# Mutating a nanobody against a DUF4829 protein

The target is a DUF4829 domain-containing protein from Lachnospira eligens.

Target sequence: MEDAVKVIKRKFKHMKGFELHKVYFVDDEFSESTLQAVNAKGKKQGWTEKFTQVVYFQTDFQTPIKESDINNPEWEANTEYIHYGWTLARSDGGKWRIISEGY

Starting nanobody (VHH), numbered sequentially along the chain: EVQLVESGGGLVQAGDSLRLSCTASGRTISELVVAWFRQAPGKEREFVSVIRPSGGYTDYADSVRGRFSISADSAKNTVYLQMNSLKPEDTAVYYCAVPGYFNREFFRLKEFYAHWGQGTQVTVSS

The two are predicted to dock like this:
Amino acid sequence: MEDAVKVIKRKFKHMKGFELHKVYFVDDEFSESTLQAVNAKGKKQGWTEKFTQVVYFQTDFQTPIKESDINNPEWEANTEYIHYGWTLARSDGGKWRIISEGY
Amino acid sequence: EVQLVESGGGLVQAGDSLRLSCTASGRTISELVVAWFRQAPGKEREFVSVIRPSGGYTDYADSVRGRFSISADSAKNTVYLQMNSLKPEDTAVYYCAVPGYFNREFFRLKEFYAHWGQGTQVTVSS
């Protein structure tokens, strides 16, 4: 959990004008089914890597005022996103990868 | 712990309508995402429809879009699947299911769902 959250914190640190406001930890009761879904989607897309861990958490963040600083076409400038979801996965000993994000 | 019970299945003729119910207990459906899947003999479970009552999101498999309608009644803690213009190809056991959270990339995947009802049989004769 903490290492995966650090990936998102580092991402925001390197994005000009973005501010990360809050992190929400979500119950991991569904981690097993989420992991199965991530691997099932990857298999359908032809990936050879099998993930062994998954985390889901949410953040609140503020986008920059300038539209030109927006690096995701689905994000709007000067907007706070609340309870924005992040699904990350990794294999044993691997780096956390962002698999899915959004509402 | 959420529990799901489907009802409303039966034997009908092509062109008929049928309404399935999925009643939840242990959690309120306004907190949930509820999907319908179906499984025909010899086939894998396939996605039919999804509703996120909070925020009003619905979606459908292409094979049922325009014929099926999903809705929720929070007072009865129940999700409905209204099935119109039924075809023999709609014959299956219908299941409702709940995932851990809403995700637009995963909700069509049966693997994403941890809680399932026991299913209700729908048979459409020609």
């Amino acid at each position: 959990m903490e290492d995966a959250v650090k990936v998102i914190k580092r991402k925001f640190k390197h994005m000009k004008g973005f501010e990360l406001h809050k992190v929400y930890f979500v119950d991991d009761e569904f981690s097993e089914s989420t992991l199965q879904a991530v691997n099932a989607k990857g298999k359908k897309q032809g990936w050879t890597e099998k993930f062994t861990q998954v985390v889901y958490f949410q953040t609140d963040f503020q986008t920059p005022i300038k539209e030109s600083d927006i690096n995701n076409p689905e994000w709007e400038a000067n907007t706070e996103y609340i309870h924005y979801g992040w699904t990350l996965a990794r294999s044993d000993g691997g780096k956390w990868r962002i698999i899915s994000e959004g509402y | 712990e959420v529990q799901l019970v489907e009802s409303g299945g039966g034997l009908v003729q092509a062109g008929d309508s049928l309404r399935l119910s999925c009643t939840a207990s242990g959690r309120t459906i306004s907190e949930l995402v509820v999907a319908w899947f179906r499984q025909a003999p010899g086939k894998e479970r396939e996605f039919v429809s999804v509703i996120r009552p909070s925020g009003g999101y619905t979606d459908y498999a292409d094979s049922v879009r325009g014929r099926f309608s999903i809705s929720a009644d929070s007072a009865k803690n129940t999700v409905y699947l209204q099935m119109n213009s039924l075809k023999p190809e709609d014959t299956a056991v219908y299941y409702c299911a709940v995932p851990g959270y809403f995700n637009r990339e995963f909700f069509r995947l049966k693997e994403f769902y941890a809680h399932w009802g026991q299913g209700t049989q729908v048979t459409v004769s020609s």

Every structure and every verdict on binding here comes from a prediction, with nothing measured.

## 1. Y101V + R104F

Y101V + R104F underperforms the starting baseline by a wide margin in silico. In the binder's CDR3, Y101 lies against target T34 and Y56 and hydrogen bonds to target T87, while R104 only grazes target Y103. Valine has neither the ring nor the hydroxyl, which may matter, but the variant cannot be placed reliably on the target and either mutation could be responsible.

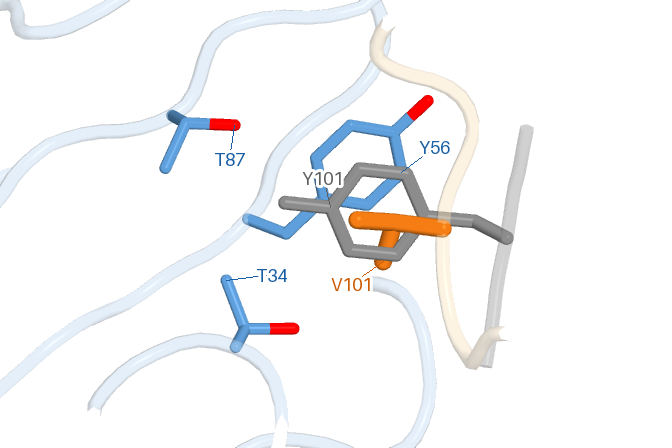
Y101V beside target T34, Y56 and T87, with the old side chain gray, the new one orange and target residues blue. Here and below, any dashes link polar atoms that lie close in one sampled model; some don't hold up in repeat predictions, and the text doesn't count them.

## 2. Y101I + E105N

With Y101I + E105N, the design badly underperforms in silico. Isoleucine keeps binder position 101 hydrophobic but gives up the ring and hydroxyl. Binder E105 forms a salt bridge with target K41 and a hydrogen bond to target S100, and neutral asparagine could preserve only the latter. No dependable complex emerges to show which loss counts.

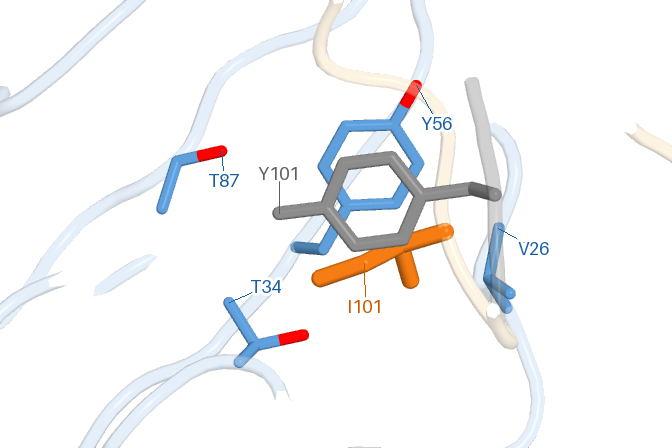
Y101I near target V26, T34, Y56 and T87.

## 3. E105G + L109K

E105G + L109K also underperforms heavily in silico. Glycine removes the acid paired with target K41, and lysine replaces a binder leucine resting on target A37 and K41. Trading attraction for repulsion around that target lysine is a plausible cause, though the variant's binding mode is unresolved.

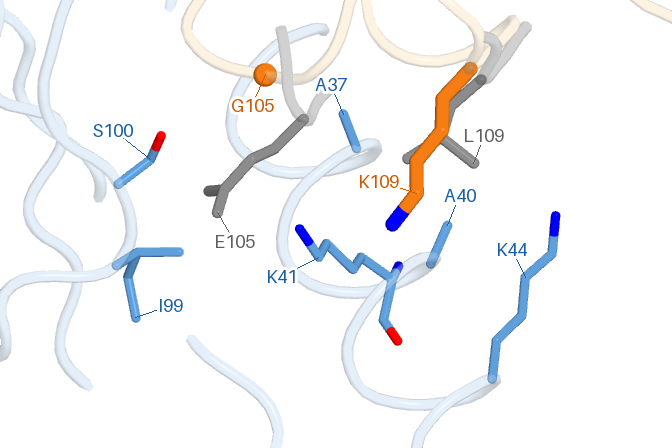
E105G + L109K laid onto the baseline pose, near target A37, K41, K44 and S100.

## 4. F102N + R104K

In silico, F102N + R104K underperforms severely. Binder F102 leans on target Y103, which binder R104 also brushes. Lysine conserves the charge, whereas asparagine swaps an aromatic ring for a small polar group. With no trustworthy placement of the variant, the contacts leave the size of the drop unexplained.

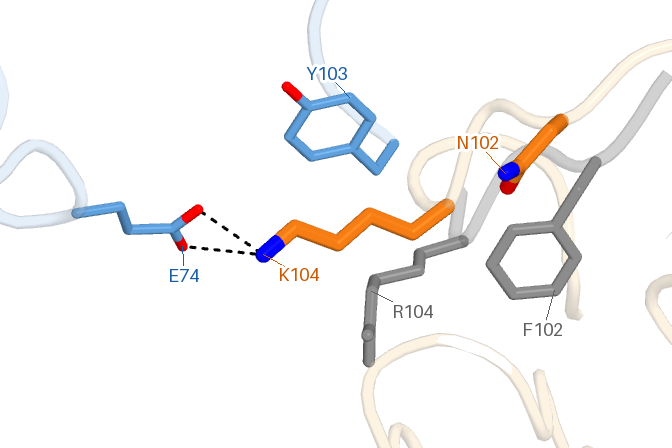
F102N + R104K with target E74 and Y103.

## 5. R104A + E105W

The R104A + E105W variant greatly underperforms the baseline in silico. Alanine trims a binder side chain that has little contact, while tryptophan puts a bulky, neutral ring where E105 meets target K41 and S100. Lost charge pairing or crowding might explain why the model finds no convincing complex.

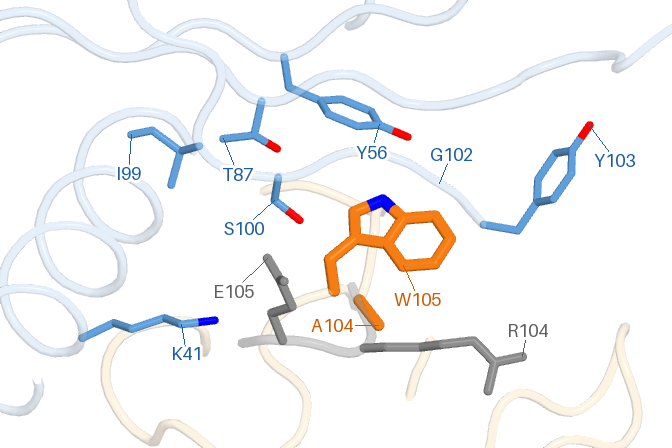
R104A + E105W laid onto the baseline pose, near target K41, S100 and Y103.

## 6. G100V + F106A

G100V + F106A underperforms sharply in silico. Binder F106 spans target helix residues A37, V38 and K41 and strand residue S100, a space alanine cannot fill. Valine also restricts the binder's backbone at G100, which skims target F30. The missing ring is the more obvious suspect, but the variant's position is uncertain and neither mutation is isolated.

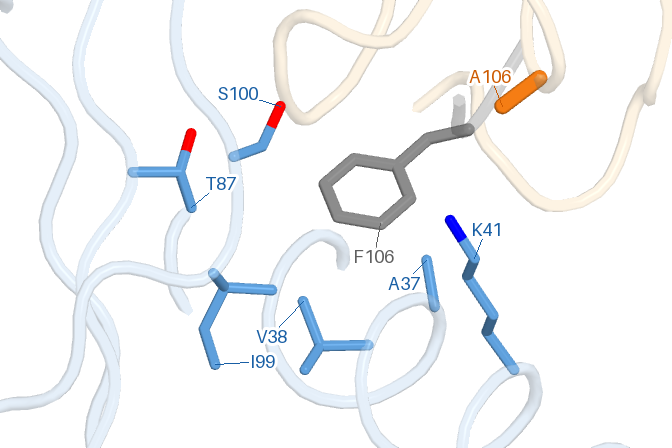
F106A among target A37, V38, K41 and S100.

## 7. G100I + E111W

Combining G100I + E111W gives a design that underperforms by a long way in silico. Binder G100 is close to target F30, and binder E111 lies along target Q36, A37 and A40. Both replacements add bulk that the loop may be unable to accommodate against the helix, and no reliable arrangement is predicted.

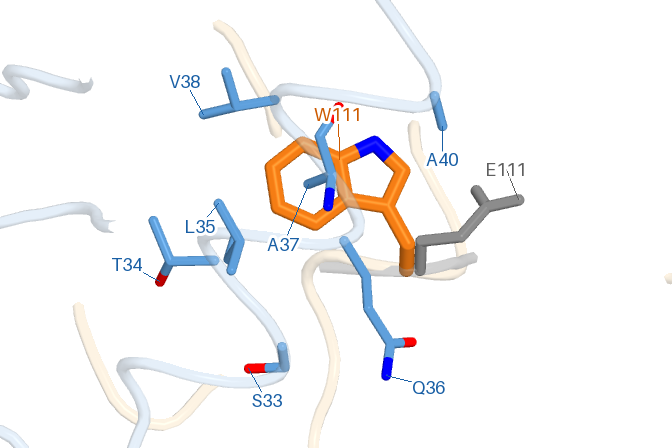
E111W laid onto the baseline pose, along target Q36, A37 and A40.

## 8. V34I + F102G

V34I + F102G outperforms the baseline in silico, and both mutations carry forward. Binder position 34, in CDR1, has no consistent target contact before or after. Position 102 gives up its ring contact with target Y103 and now just skims target Y56 and T87.

The neighbors rearrange. Binder Y101 gains contact with target V26 and a backbone hydrogen bond to target T34, losing its packing on T34 and its bond to target T87. Binder N103 settles against target G102, while binder E111 leaves target A37. Glycine may let CDR3 seat more comfortably, although V34I could contribute from within the nanobody.

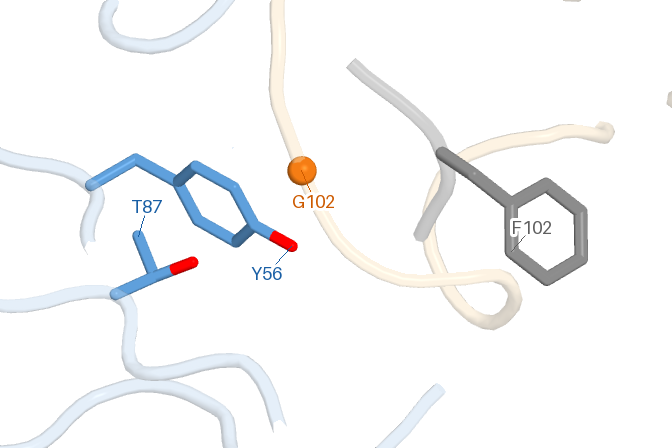
F102G near target Y56 and T87, with the old binder laid onto the new pose.

## 9. R27P + E105P

Against the new baseline, R27P + E105P underperforms drastically in silico. Binder R27, in CDR1, forms a salt bridge with target E29, and binder E105 pairs with target K41 while hydrogen bonding to target S100. Prolines erase those charges and constrain both loops, and either effect could account for the lack of a credible complex.

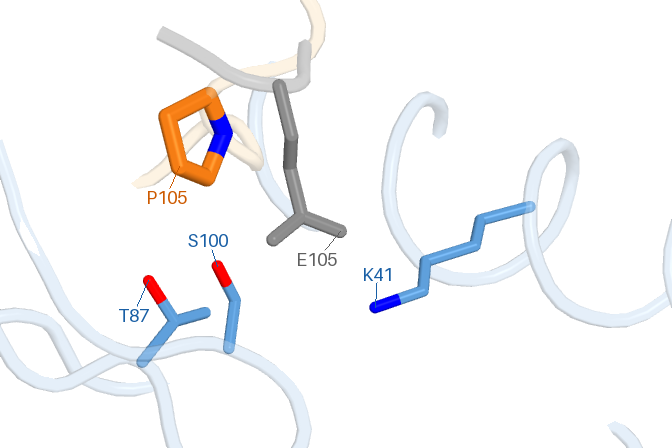
E105P laid onto the baseline pose, near target K41, T87 and S100.

## 10. E111S + F112Y

E111S + F112Y strongly underperforms in silico. Both binder residues line the target helix, E111 at target Q36 and A40, and F112 at target T34 and A37. Serine covers less surface, and tyrosine adds a hydroxyl that may be costly to bury. The variant is too uncertainly placed to check either idea.

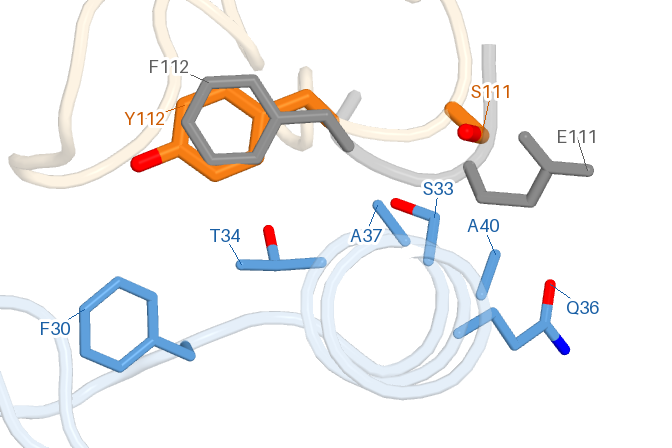
E111S + F112Y beside target T34, Q36, A37 and A40.

## 11. G102F + N103H

The design carrying G102F + N103H underperforms by a large margin in silico. Binder N103 fits against target G85, G102 and Y103 and hydrogen bonds to target S100, so histidine may be too large there. Restoring phenylalanine at binder position 102 may also undo the loop's adjustment. The starting design forms a modelled complex with that phenylalanine and this variant has no clear one, which casts suspicion on histidine.

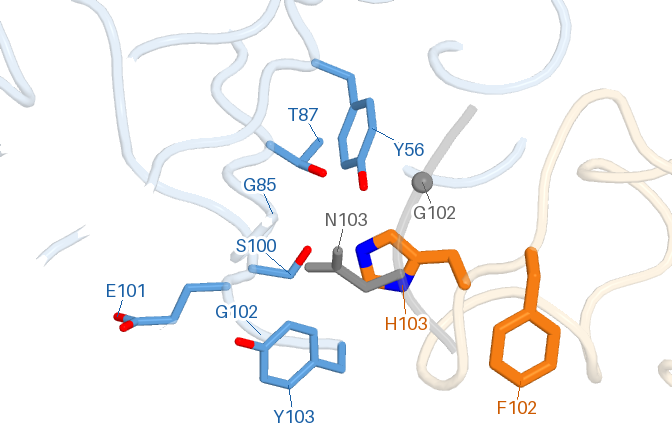
G102F + N103H near target G85, T87, S100, G102 and Y103.

## 12. T28S + P99G

In silico, T28S + P99G outperforms the baseline and replaces it, joining V34I + F102G. Neither binder site changes its own contacts: position 28 has no stable one, and position 99 still only brushes target F30.

Elsewhere, binder R27 gains a salt bridge with target D27, binder L32 meets target F30, and binder N103 gains a hydrogen bond to the backbone of target T87 while losing the one to target S100. Binder Y101 loses its contact with target F30 and its backbone bond to target T34. Releasing proline's constraint may let the loops resettle, but the share due to T28S is unknown.

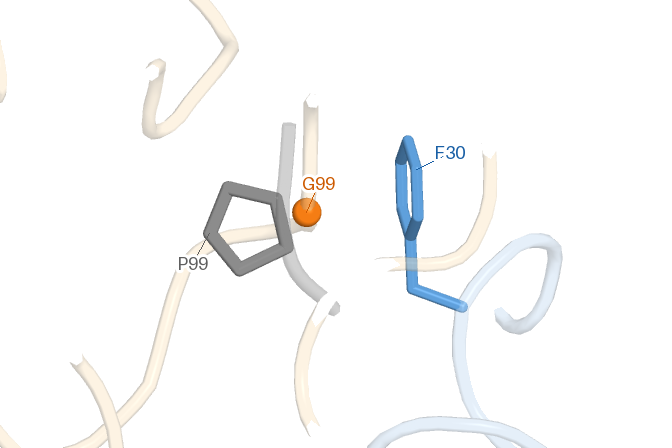
P99G beside target F30.

## 13. N103K + E105M

N103K + E105M heavily underperforms this baseline in silico. Binder N103 hydrogen bonds to the backbone of target G85, T87 and G102, and to the T87 side chain. Lysine stays in the area but trades that network for a bond to the backbone of target E101, probably because it cannot both donate and accept as an amide does.

Methionine rests on target K41 without E105's bond to target S100, and binder F106 also loses S100. A new backbone bond from binder V2 to target E29 evidently does not compensate.

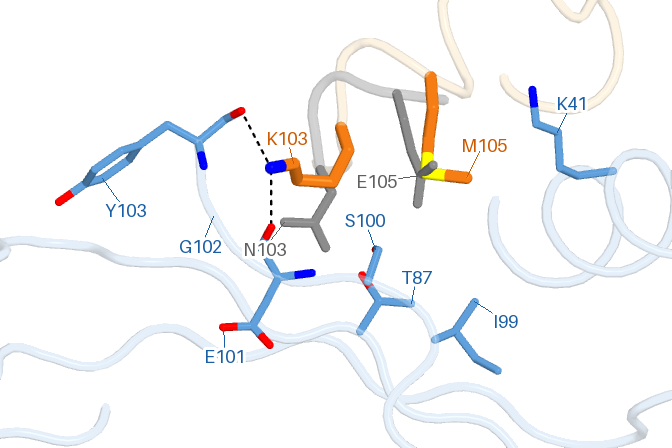
N103K + E105M with target K41, T87, S100, E101 and G102.

## 14. E105S + F106Q

With E105S + F106Q, the nanobody underperforms greatly in silico. Serine hardly reaches target K41 and S100. Glutamine makes only glancing contacts where binder F106 nestles among target A37, V38, K41, T87 and S100. Binder N103, though unchanged, loses its bonds to the target backbone and bonds to target S100 instead, suggesting that its neighbors help hold it in place.

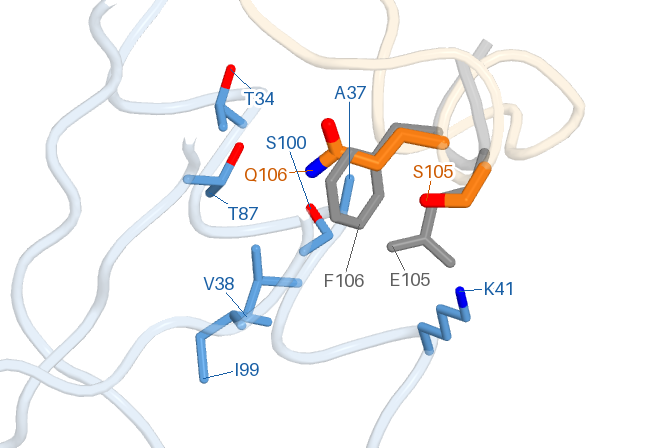
E105S + F106Q among target A37, V38, K41, T87 and S100.

## 15. N103Q + F106T

N103Q + F106T underperforms severely in silico. Glutamine still bonds to the target G85 backbone and T87 side chain and adds target S100, but misses the backbone of target T87 and G102. Threonine only grazes target A37 and K41, and binder E105 no longer lies against target S100. An overlong amide and an underfilled pocket could both contribute.

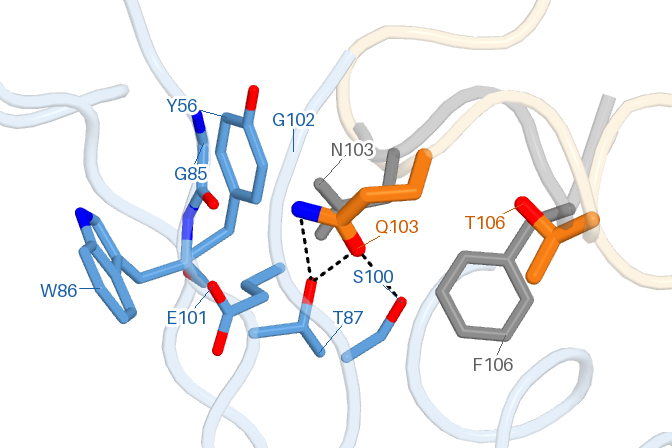
N103Q + F106T with target G85, T87, S100 and G102.

## 16. G100S + A114F

In silico, G100S + A114F underperforms by a wide margin. Both new side chains sit against target F30, as binder A114 already does in the baseline. Meanwhile, binder L32 loses F30 and binder R27 loses its salt bridge with target D27. The added CDR3 bulk may push CDR1 away, so more local contact need not help the whole interface.

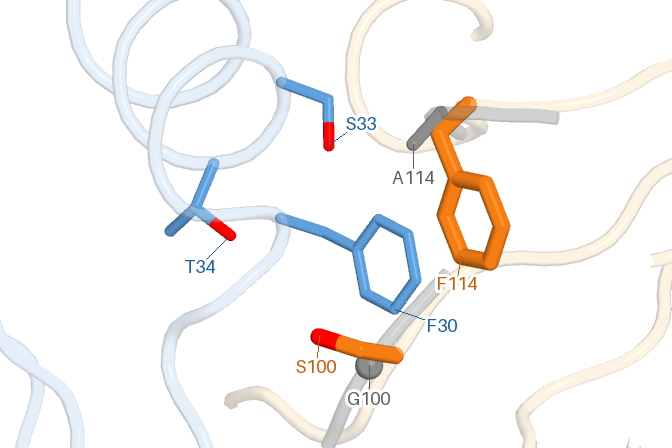
G100S + A114F near target F30, S33 and T34.

## 17. G100T + Y101F

G100T + Y101F underperforms in silico, plainly but less steeply. Threonine makes fuller contact with target F30 than glycine does, and binder H115 joins it there. Without its hydroxyl, the ring at binder position 101 shifts from target Y56 to target V26. That shift or the loss of glycine's flexibility may be the cost, but the contacts do not settle it.

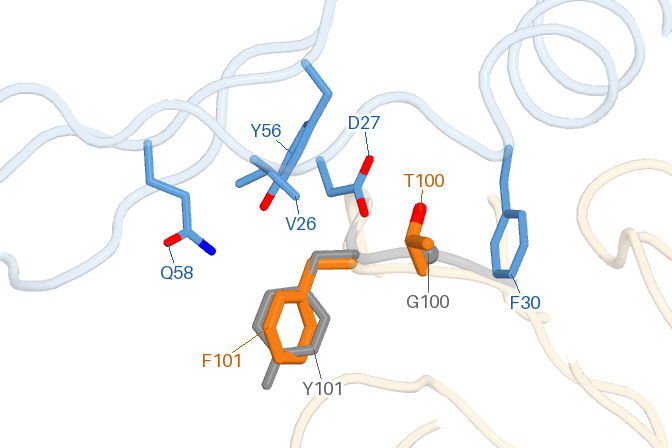
G100T + Y101F with target V26, F30 and Y56.

## 18. F112L + Y113N

The F112L + Y113N variant underperforms badly in silico. Binder F112 rests on target A37 and bonds through its backbone to target S33, which binder Y113 lightly touches. Leucine could in principle keep that bond, so the absence of a reliable complex may reflect lost aromatic packing or a changed loop shape.

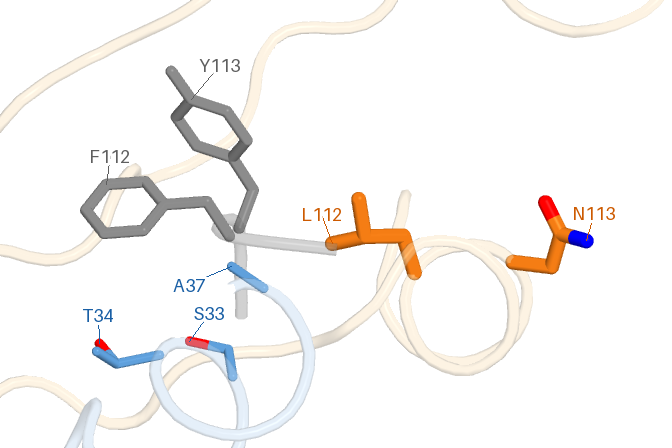
F112L + Y113N laid onto the baseline pose, beside target S33, T34 and A37.

## 19. G99S + Y113L

G99S + Y113L roughly matches the baseline in silico and is not carried forward. Serine hydrogen bonds to target S33, whereas glycine only skims target F30. Leucine brushes target S33 much as tyrosine does, and binder F112 gains contact with target T34. The new contacts bring no clear net benefit, but position 113 apparently can do without a ring.

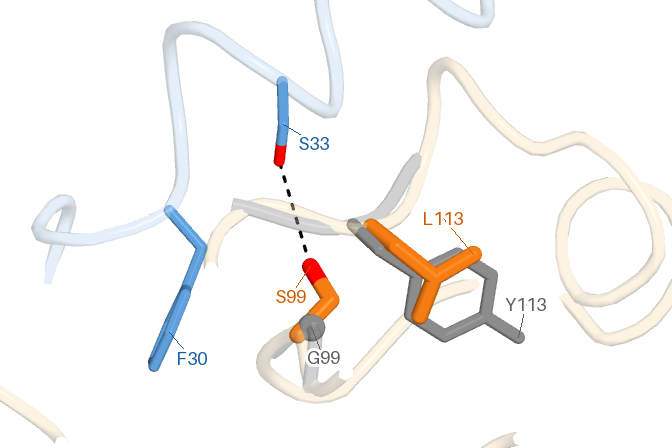
G99S + Y113L near target F30 and S33.

## The best design and what the predictions favor

The best design is variant 12, carrying T28S + V34I + P99G + F102G. It far outperforms the starting nanobody in silico, and its interface is predicted with confidence.

Final sequence: EVQLVESGGGLVQAGDSLRLSCTASGRSISELVIAWFRQAPGKEREFVSVIRPSGGYTDYADSVRGRFSISADSAKNTVYLQMNSLKPEDTAVYYCAVGGYGNREFFRLKEFYAHWGQGTQVTVSS

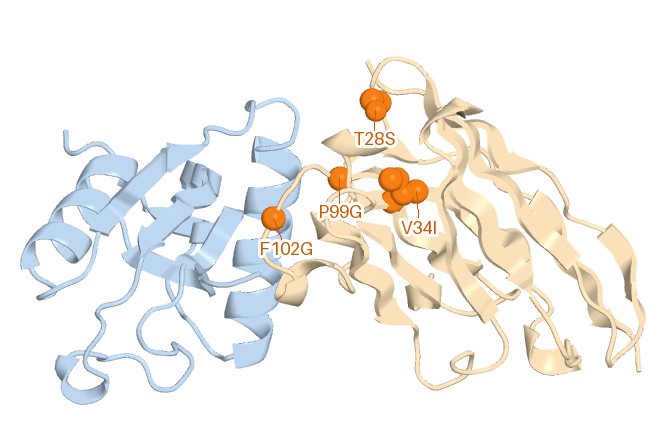
The final complex, with the target pale blue, the binder pale orange and side chains that differ from the start as orange spheres.

The predictions favor a CDR3 centered on binder N103 and F106. Position 103 suits a short amide that bonds to target G85, T87 and G102, while position 106 suits an aromatic ring between the target's helix (A37, V38, K41) and strands (T87, S100). Binder E105 bonds to target S100, and every variant replacing it underperforms. Because all mutations come in pairs, these individual preferences are inferences.

Around that core, the favored design keeps binder Y101 on target Y56 and binder R104 against target Y103, bonded backbone to backbone. Binder L109, E111 and F112 cover the helix around target A37. Positively charged binder R27 pairs with target D27 and E29, while the nonpolar L32 and small A114 share target F30.

The predictions also favor small residues early in CDR3: glycine at binder positions 100 and 102, and glycine or perhaps serine at 99. They argue against crowding target F30, putting positive charge beside target K41, lengthening binder N103 or shrinking binder F106.